A binder for this site on a gammaproteobacterial phosphoglycolate phosphatase had to cover nonpolar side chains while satisfying the polar groups among them. Helices presented leucine, phenylalanine and valine alongside serine, histidine and charges of both signs, and a neighboring loop added acidic residues.

The target sequence was: MSLFEGWPDLVCFDLDGTLIDSVPDISKALDIALQSVGAAKAGEERARAWVGFGSSKLVSQALEWSGISIDTHESCHSAFLKAYFESVSENTTLYPNVEALLKAFKYNGVPMALITNKPSVFVKPILEHFGLSDYFSWQLGGDTLEEKKPSPVPLLHCSESIEAAPERCLMIGDSVADARAAQAANFKSVLVSYGYNHGIELSTLNPDVVIDDLAELLM

The starting binder was a nanobody (VHH): QVQLQESGGGLVQPGGSLRLSCAASGSIYSLNAFGWYRQTPGNQRELVATIVNEDVTKYADSLKGRFTISRENAENTVYLQMNSLKPEDTAIYYCKYENLDDSRPGRSYWGQGTQVTVSS

Predicted structure:
């Protein structure tokens, strides 16, 4: 890999917007939740614009858009979580070259971590659905540790457990949270352009590199 | 802070039943999930069953039909009813609590585990 002389000592991955496109299932669950409080469906395009800041904020943005009272937030949020749990991976897809990249790291003896702000209860069934569980020595959801991204805590938890120097470690993600966590941990960072970036020019987040396809890391 | 107390494990004959209990106390948020996991020596903890909020349940495919997760809301007690037990069900069973409200502080918590042994 061009970012390192050889291979990194640790690679950490975000899930949503980096490895999987989860918006179709999130949108479905959000629309069920909106209808349960008497609102119109938001649709996938709107949901795609709102994903990436956690489910509480997703519901707040949807309620604001719909004009429904924020006082319904808890009931709408509960309905979203239930609906999403019931159908967490039905329409979710892998991005191109995910499995190829994971195999390359595995064959070269590079430890890998999944580090997502998504609650753990949703992470495990997604990884099982795609057959990816065994690639990751750590599977950290947003509730697994005391702090979540953009805190460096989950990144440092992994690097410190194998005594890897932070500058030998890589964070691959799609958002501000990923870039900020990497910077705070002194990890190298890659941002993918195809994820949930909300129109932000990714270079302004000062990642070490922006890529359009995970296969670029194999060159 | 959340504390989980598992009970109900023990030794049972093949084909028998056990009911595990997990009593939760502390700062339990209304948007949550409880899960039962099991672990055999040398392996990672494996999901058995999950209950989200109070009524949406899922089970590991291999265990569906034999195990039932349920919850008593007033006491924050989660149960695992295990029927038709087999020697391969021998494991330490752990209860897990997860906060699903990402607007609130809190991490997931594990119980200390309870041993289930199905004689061969």
């Amino acid at each position: 890999m061009s970012l390192f002389e050889g291979w990194p000592d640790l690679v950490c991955f975000d899930l949503d917007g980096t490895l999987i496109d989860s918006v179709p299932d999130i949108s479905k669950a959000l629309d069920i939740a909106l209808q349960s409080v008497g609102a119109a469906k938001a649709g996938e395009e709107r949901a795609r614009a709102w994903v990436g800041f956690g489910s509480s904020k997703l519901v707040s943005q949807a309620l604001e858009w719909s004009g429904i009272s924020i006082d319904t937030h808890e009931s709408c949020h509960s309905a979203f979580l239930k609906a999403y749990f019931e159908s967490v991976s039905e329409n979710t897809t892998l991005y191109p070259n995910v499995e190829a990249l994971l195999k390359a790291f595995k064959y070269n003896g590079v430890p890998m971590a999944l580090i997502t702000n998504k609650p753990s209860v949703f992470v495990k069934p997604i990884l099982e659905h795609f057959g990816l569980s065994d690639y990751f020595s750590w599977q950290l959801g947003g509730d697994t540790l005391e702090e979540k991204k953009p805190s460096p805590v989950p990144l440092l938890h992994c690097s410190e457990s194998i005594e890897a120097a932070p500058e030998r470690c890589l964070m691959i993600g799609d958002s501000v949270a990923d870039a900020r966590a990497a910077q705070a941990a002194n990890f190298k960072s890659v941002l993918v352009s195809y994820g949930y970036n909300h129109g932000i020019e990714l270079s302004t987040l000062n990642p070490d590199v922006v890529i359009d396809d995970l296969a670029e890391l194999l060159m | 802070q959340v504390q989980l107390q598992e009970s109900g494990g023990g030794l049972v004959q093949p084909g028998g039943s056990l009911r595990l209990s997990c009593a939760a106390s502390g700062s339990i948020y209304s948007l949550n999930a409880f899960g039962w996991y099991r672990q055999t020596p040398g392996n990672q903890r494996e999901l058995v069953a999950t209950i989200v909020n109070e009524d949406v349940t899922k089970y590991a495919d291999s265990l569906k039909g034999r195990f039932t997760i349920s919850r008593e809301n007033a006491e924050n007690t989660v149960y695992l009813q295990m029927n038709s037990l087999k020697p391969e069900d021998t494991a330490i069973y752990y209860c897990k609590y997860e906060n699903l409200d990402d607007s609130r502080p809190g991490r997931s918590y594990w119980g200390q585990g309870t041993q289930v042994t199905v004689s061969s």

Residues are numbered sequentially along each chain, not by an antibody scheme. All structures and outcomes were model predictions, and experiments might show otherwise.

In the starting model, the binder's CDR1 loop met target E74, H77, S78 and L81, while CDR2 lay mainly against target K82, F85 and E86. CDR3 reached target S55, P119, V121, D143 and E146. Each mutant was compared with the parent sequence, meaning the best design up to that point.

## Mutant 1: K58H and N99H

The pair K58H and N99H ranked far worse than the starting design. In CDR2, K58 had rested against target F85 and E86 and hydrogen-bonded to the F85 backbone, whereas N99 in CDR3 had no consistent target contact. The mutant could not be placed reliably. The shorter histidine may have failed to reach that backbone, but the two mutations were not separated.

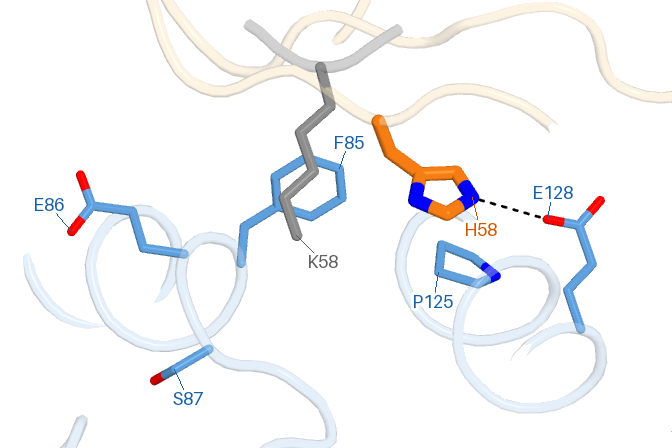
K58H is shown with the old side chain in gray, the new one in orange, and target residues including F85 and E86 in blue. Each close-up shows one of several predicted models, with close polar atoms joined by dashes; only those that persist from model to model count as bonds in the text.

## Mutant 2: L31N and N53L

With L31N and N53L, predicted binding was stronger. In CDR1, L31 had made only packing contacts with target H77, S78 and L81. Asparagine, whose amide can both donate and accept hydrogen bonds, bonded to H77 and S78 while still touching L81. In CDR2, position 53 exchanged its hydrogen bond to target S78 for packing and stayed against target K82. The binder's E54 also gained a salt bridge to K82. Both mutations were carried forward in the new parent sequence.

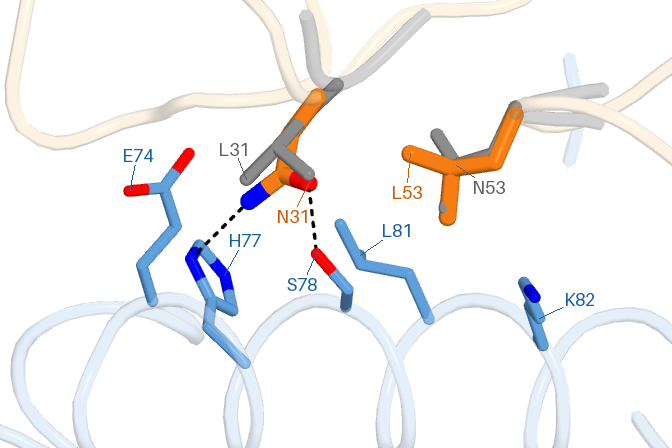
L31N and N53L are shown with target E74, H77, S78, L81 and K82.

## Mutant 3: N31L

The reversion N31L, which left L53 in place, ranked worse. Leucine again lay against target H77, S78 and L81, but the hydrogen bonds were gone. This comparison isolated a benefit of asparagine and suggested that this part of the helix preferred a polar partner. It did not establish what L53 contributed. N31 was retained.

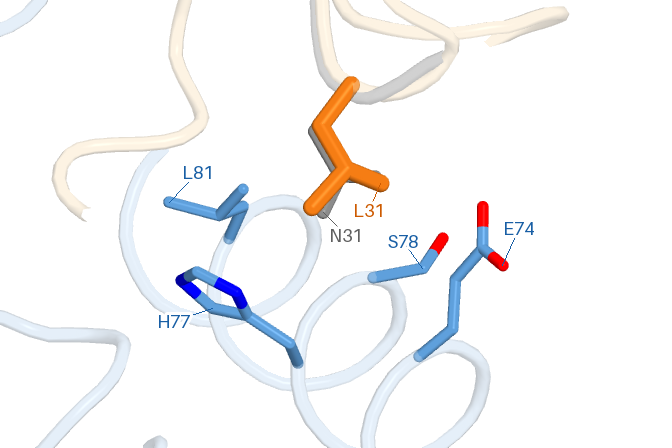
N31L is shown beside target H77, S78 and L81.

## Mutant 4: N31T and D102Y

Combining N31T with D102Y was computed to be highly unfavorable, and no dependable binding geometry emerged. In CDR3, D102 had nestled against target G54 and S55, hydrogen-bonding to the S55 side chain and the backbone of S55 and S56. A compact carboxylate suits exposed backbone amides at the start of a helix, and tyrosine probably could not replace it. Threonine may also have lost the bonds from N31 to target H77 and S78.

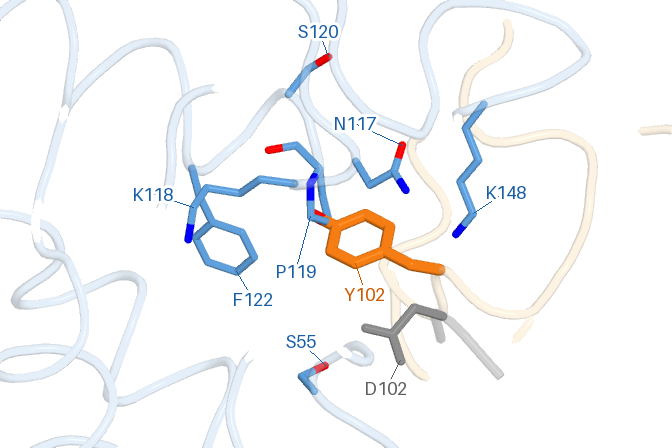
D102Y is overlaid on the earlier pose, near target S55, K118, P119 and F122.

## Mutant 5: E98N and S103T

The CDR3 mutations E98N and S103T made predicted binding much weaker. E98 had contacted target V121 and hydrogen-bonded to its backbone, despite lying near the like charge of target D143. S103 had only grazed target S56. The mutant's position was uncertain. Any relief of charge repulsion may have been outweighed by asparagine's shorter reach or by the added threonine.

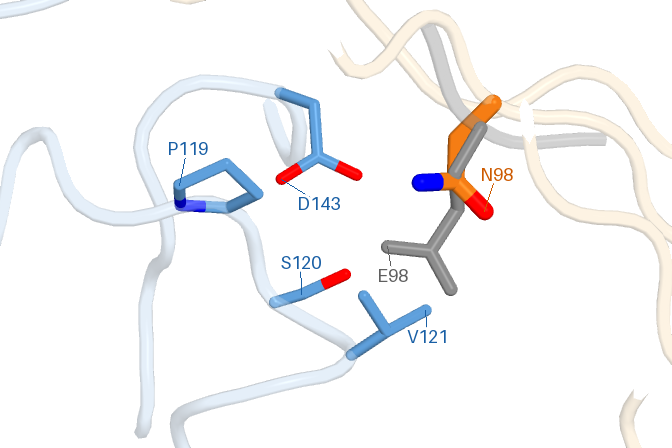
E98N is shown with target P119, S120, V121 and D143.

## Mutant 6: G106A

Adding a methyl group to CDR3 through G106A gave a mutant that ranked far worse. Glycine had brushed target D143, and alanine lightly touched target G142, D143 and K148. The binder's K96 even gained a hydrogen bond to target S120 and a salt bridge to D143. These contacts did not explain the result. The loop may have needed a backbone conformation more accessible to glycine.

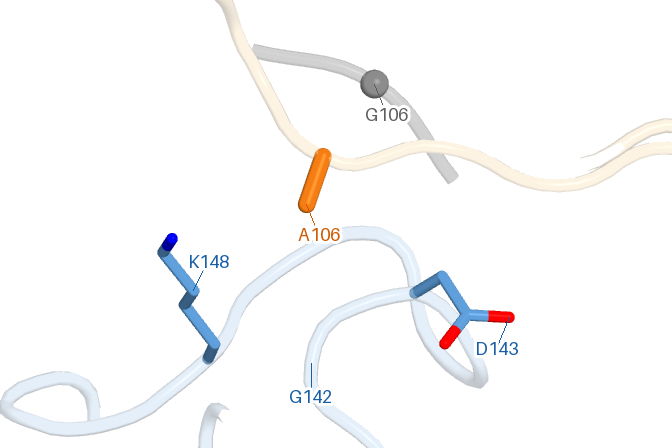
G106A is shown near target G142, D143 and K148.

## Mutant 7: L100Y

Predicted binding was far weaker after L100Y. This CDR3 leucine had occupied a nonpolar patch formed by target L81, P119 and V121. The tyrosine mutant yielded no trustworthy complex, plausibly because a larger, rigid ring with a polar tip did not fit the patch.

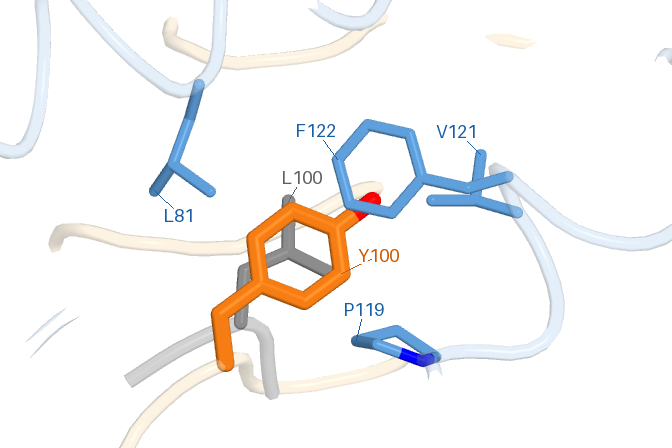
L100Y is superimposed on the earlier pose among target L81, P119, V121 and F122.

## Mutant 8: D55E and L100T

Together, D55E and L100T ranked far worse, with no well-defined binding mode. D55 in CDR2 had formed a salt bridge with target K82, and glutamate kept the charge on a longer arm. Threonine offered less nonpolar surface than leucine to target L81, P119 and V121. A need for leucine's size and shape would fit both substitutions at position 100, although D55E could have contributed here.

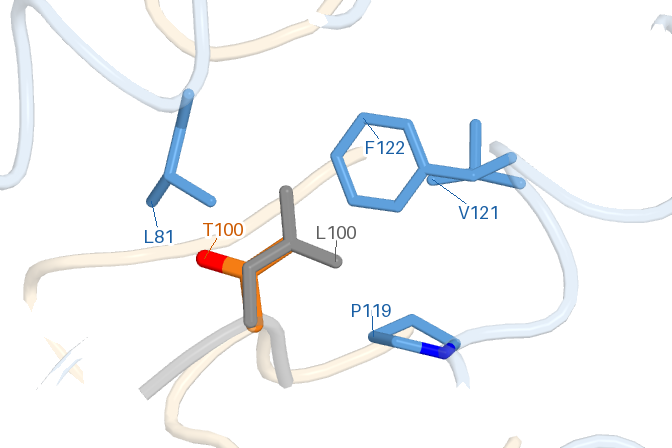
L100T is laid onto the earlier pose beside target L81, P119, V121 and F122.

## Mutant 9: D55Y and E98D

The combination of D55Y and E98D was computed to be very unfavorable, and its contacts could not be assigned. Tyrosine removed the charge that had paired with target K82. Aspartate at 98 kept a negative charge but shortened the side chain that had reached the backbone of target V121. As with E98N, length may have mattered, though neither mutation was tested alone.

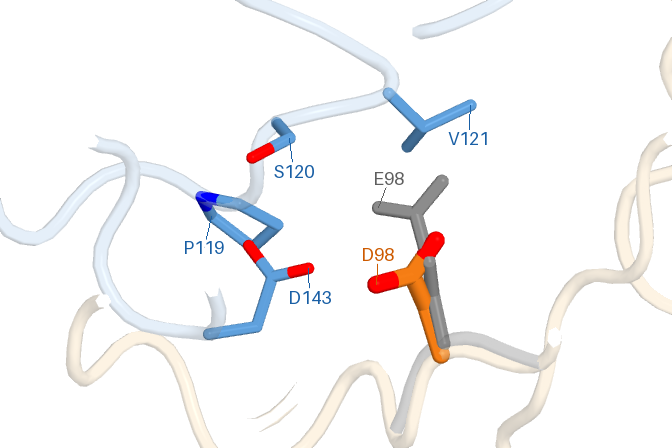
E98D is overlaid on the earlier pose with target P119, S120, V121 and D143.

## Mutant 10: S108K

On its own, S108K greatly weakened predicted binding. This CDR3 serine had sat close against target D143, hydrogen-bonding to both its backbone and its side chain. Although lysine could in principle pair with aspartate, the mutant found no convincing placement. Its long side chain probably disrupted a close approach that the small hydroxyl group had supported.

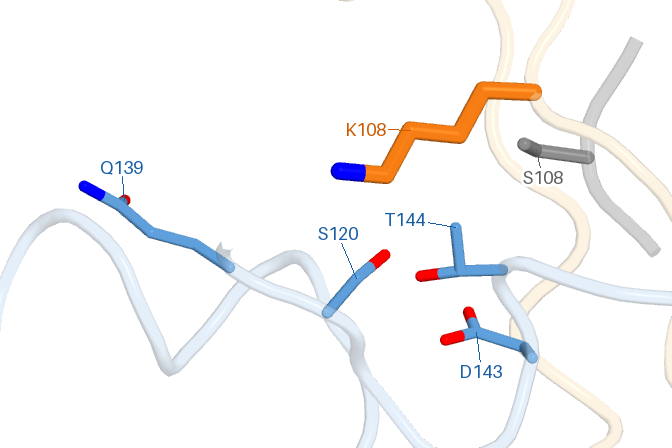
S108K is shown with target S120, Q139, D143 and T144.

## Mutant 11: L53Y

The CDR2 mutation L53Y ranked far worse than the parent sequence. Leucine had lain against target S78 and K82, but the arrangement with tyrosine was unresolved. Since the similarly sized asparagine and leucine had both been accommodated, the aromatic ring may have been too bulky.

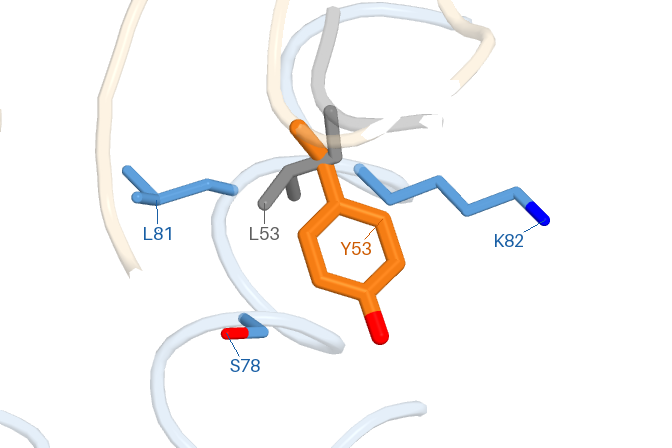
L53Y is shown beside target S78, L81 and K82.

## Mutant 12: S30R and T50F

Introducing S30R with T50F was computed to be strongly unfavorable. In CDR1, arginine replaced serine's hydrogen bond to target E74 with a salt bridge and packing. In CDR2, phenylalanine kept threonine's contact with target F85 and also reached target V121, but the binder's K58 lost its hydrogen bond to the F85 backbone. The ring may have disturbed the fit there, although this mutant alone could not assign the cause. The parent sequence was unchanged.

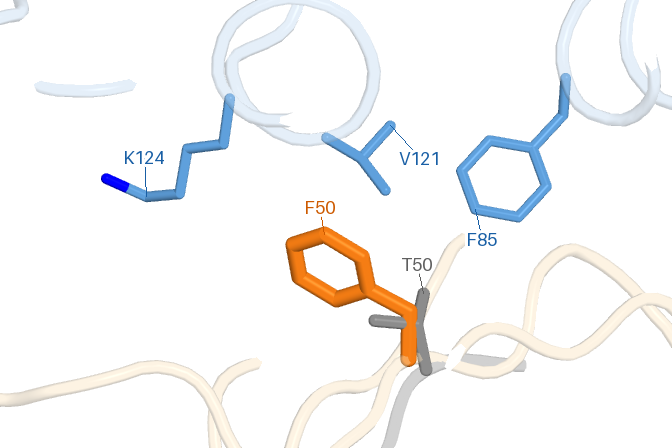
T50F is shown with target F85, V121 and K124.

## Mutant 13: A33P

With A33P, predicted binding became much weaker. Alanine at the end of CDR1 had made only glancing contact with target V121, and the mutant had no reliable orientation. So light a contact hardly explained the loss. Proline, which restricts the backbone and lacks an amide hydrogen, may have distorted the binder itself.

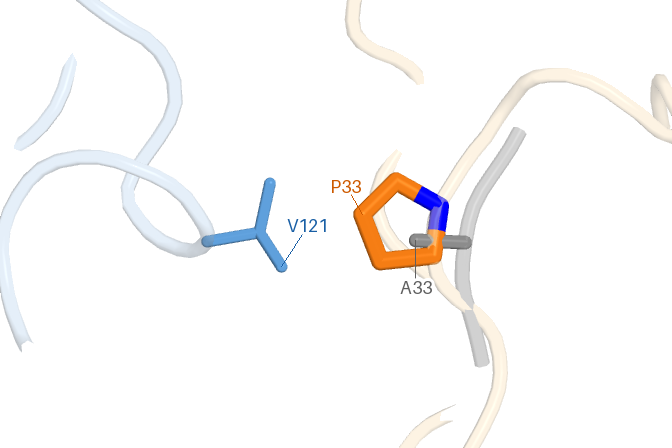
A33P is superimposed on the earlier pose next to target V121.

## Mutant 14: D55Q and K96T

The mutant carrying D55Q and K96T ranked far worse, and its interface was left undefined. Neutral glutamine could not preserve the salt bridge from D55 to target K82. K96 in CDR3 had only skimmed target S120 and D143, but its charge may have offset nearby acids. Either loss could have mattered.

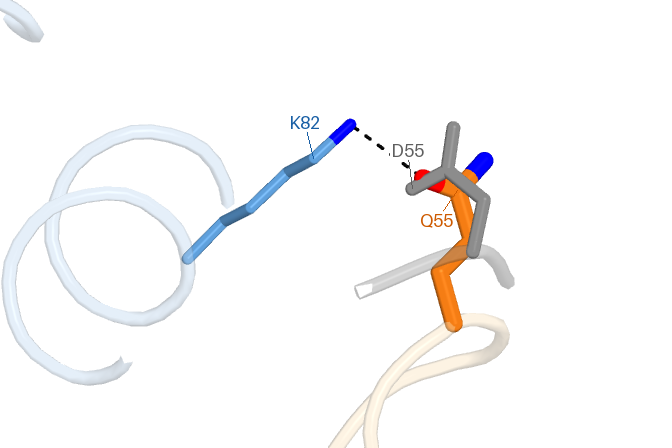
D55Q is shown with target K82.

## Mutant 15: V52Y and S103T

Pairing V52Y with S103T was computed to be highly unfavorable and gave no credible complex. V52 in CDR2 had pressed against target F85, where tyrosine may have lacked room. S103 had scarcely reached target S56, but S103T was also present in mutant 5, so it could not be assumed harmless.

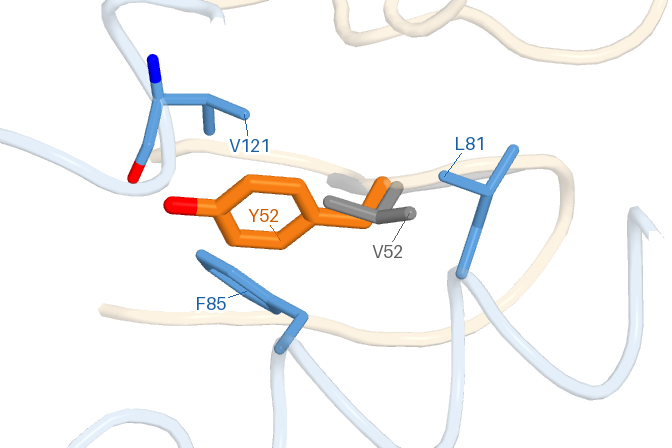
V52Y is laid onto the earlier pose near target L81, F85 and V121.

## Mutant 16: S30R

Made alone, S30R ranked better and was kept. Serine's hydrogen bond to target E74 again gave way to a salt bridge and packing, suggesting that a long, positive side chain suited this glutamate. Mutant 12 differed from this one only by T50F, which identified phenylalanine as the damaging change in that pair.

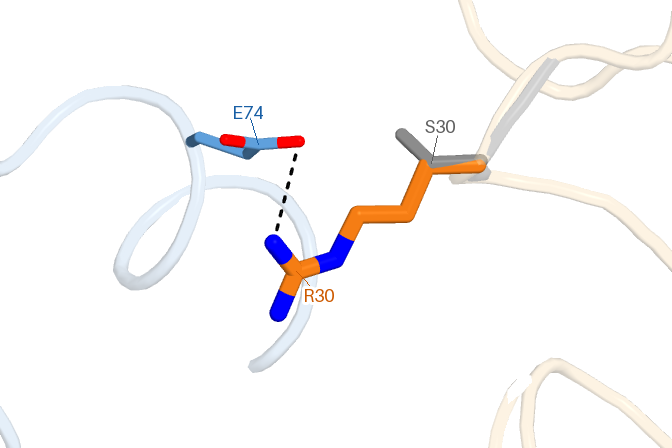
S30R is shown with target E74.

## The resulting design

The best design overall was: QVQLQESGGGLVQPGGSLRLSCAASGSIYRNNAFGWYRQTPGNQRELVATIVLEDVTKYADSLKGRFTISRENAENTVYLQMNSLKPEDTAIYYCKYENLDDSRPGRSYWGQGTQVTVSS

It carried S30R, L31N and N53L, ranked far better than the starting design, and had a confidently predicted interface.

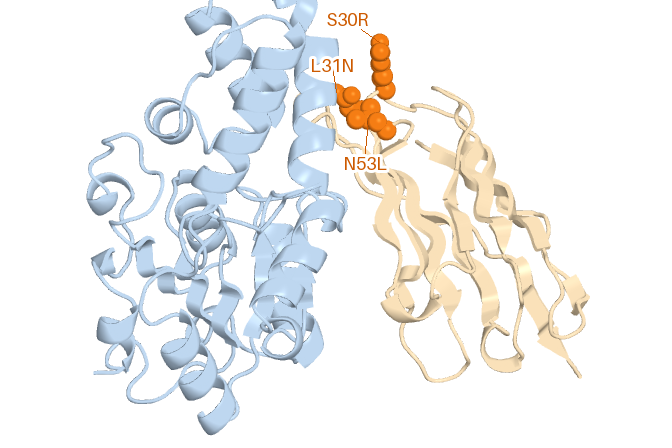
The final complex is shown with the target in pale blue, the binder in pale orange, and side chains that differ from the start as orange spheres.

Along the target helix from E74 to K82, the predictions favored complementary polar groups. Single mutations supported arginine at binder position 30 for target E74 and asparagine at 31 for target H77 and S78. The binder's L53 and acidic E54 and D55 gathered around target K82, although their separate benefits were not established.

On the nonpolar surfaces, the predictions favored moderate size: binder T50, V52 and V56 against target F85, and binder L100 against target L81, P119 and V121. The preferred design also kept hydrogen bonds to the target backbone, from binder K58 to F85, E98 to V121, D102 to S55 and S56, and S108 to D143. Of these binder residues, only S108 was mutated alone.

The changes to avoid, according to the predictions, were aromatic rings at binder positions 50, 53 and 100, lysine at 108, proline at 33 and alanine in place of G106. Added contacts did not by themselves ensure stronger predicted binding. The models favored matching the helix's polar groups from CDR1 while preserving the close fit and backbone hydrogen bonds elsewhere.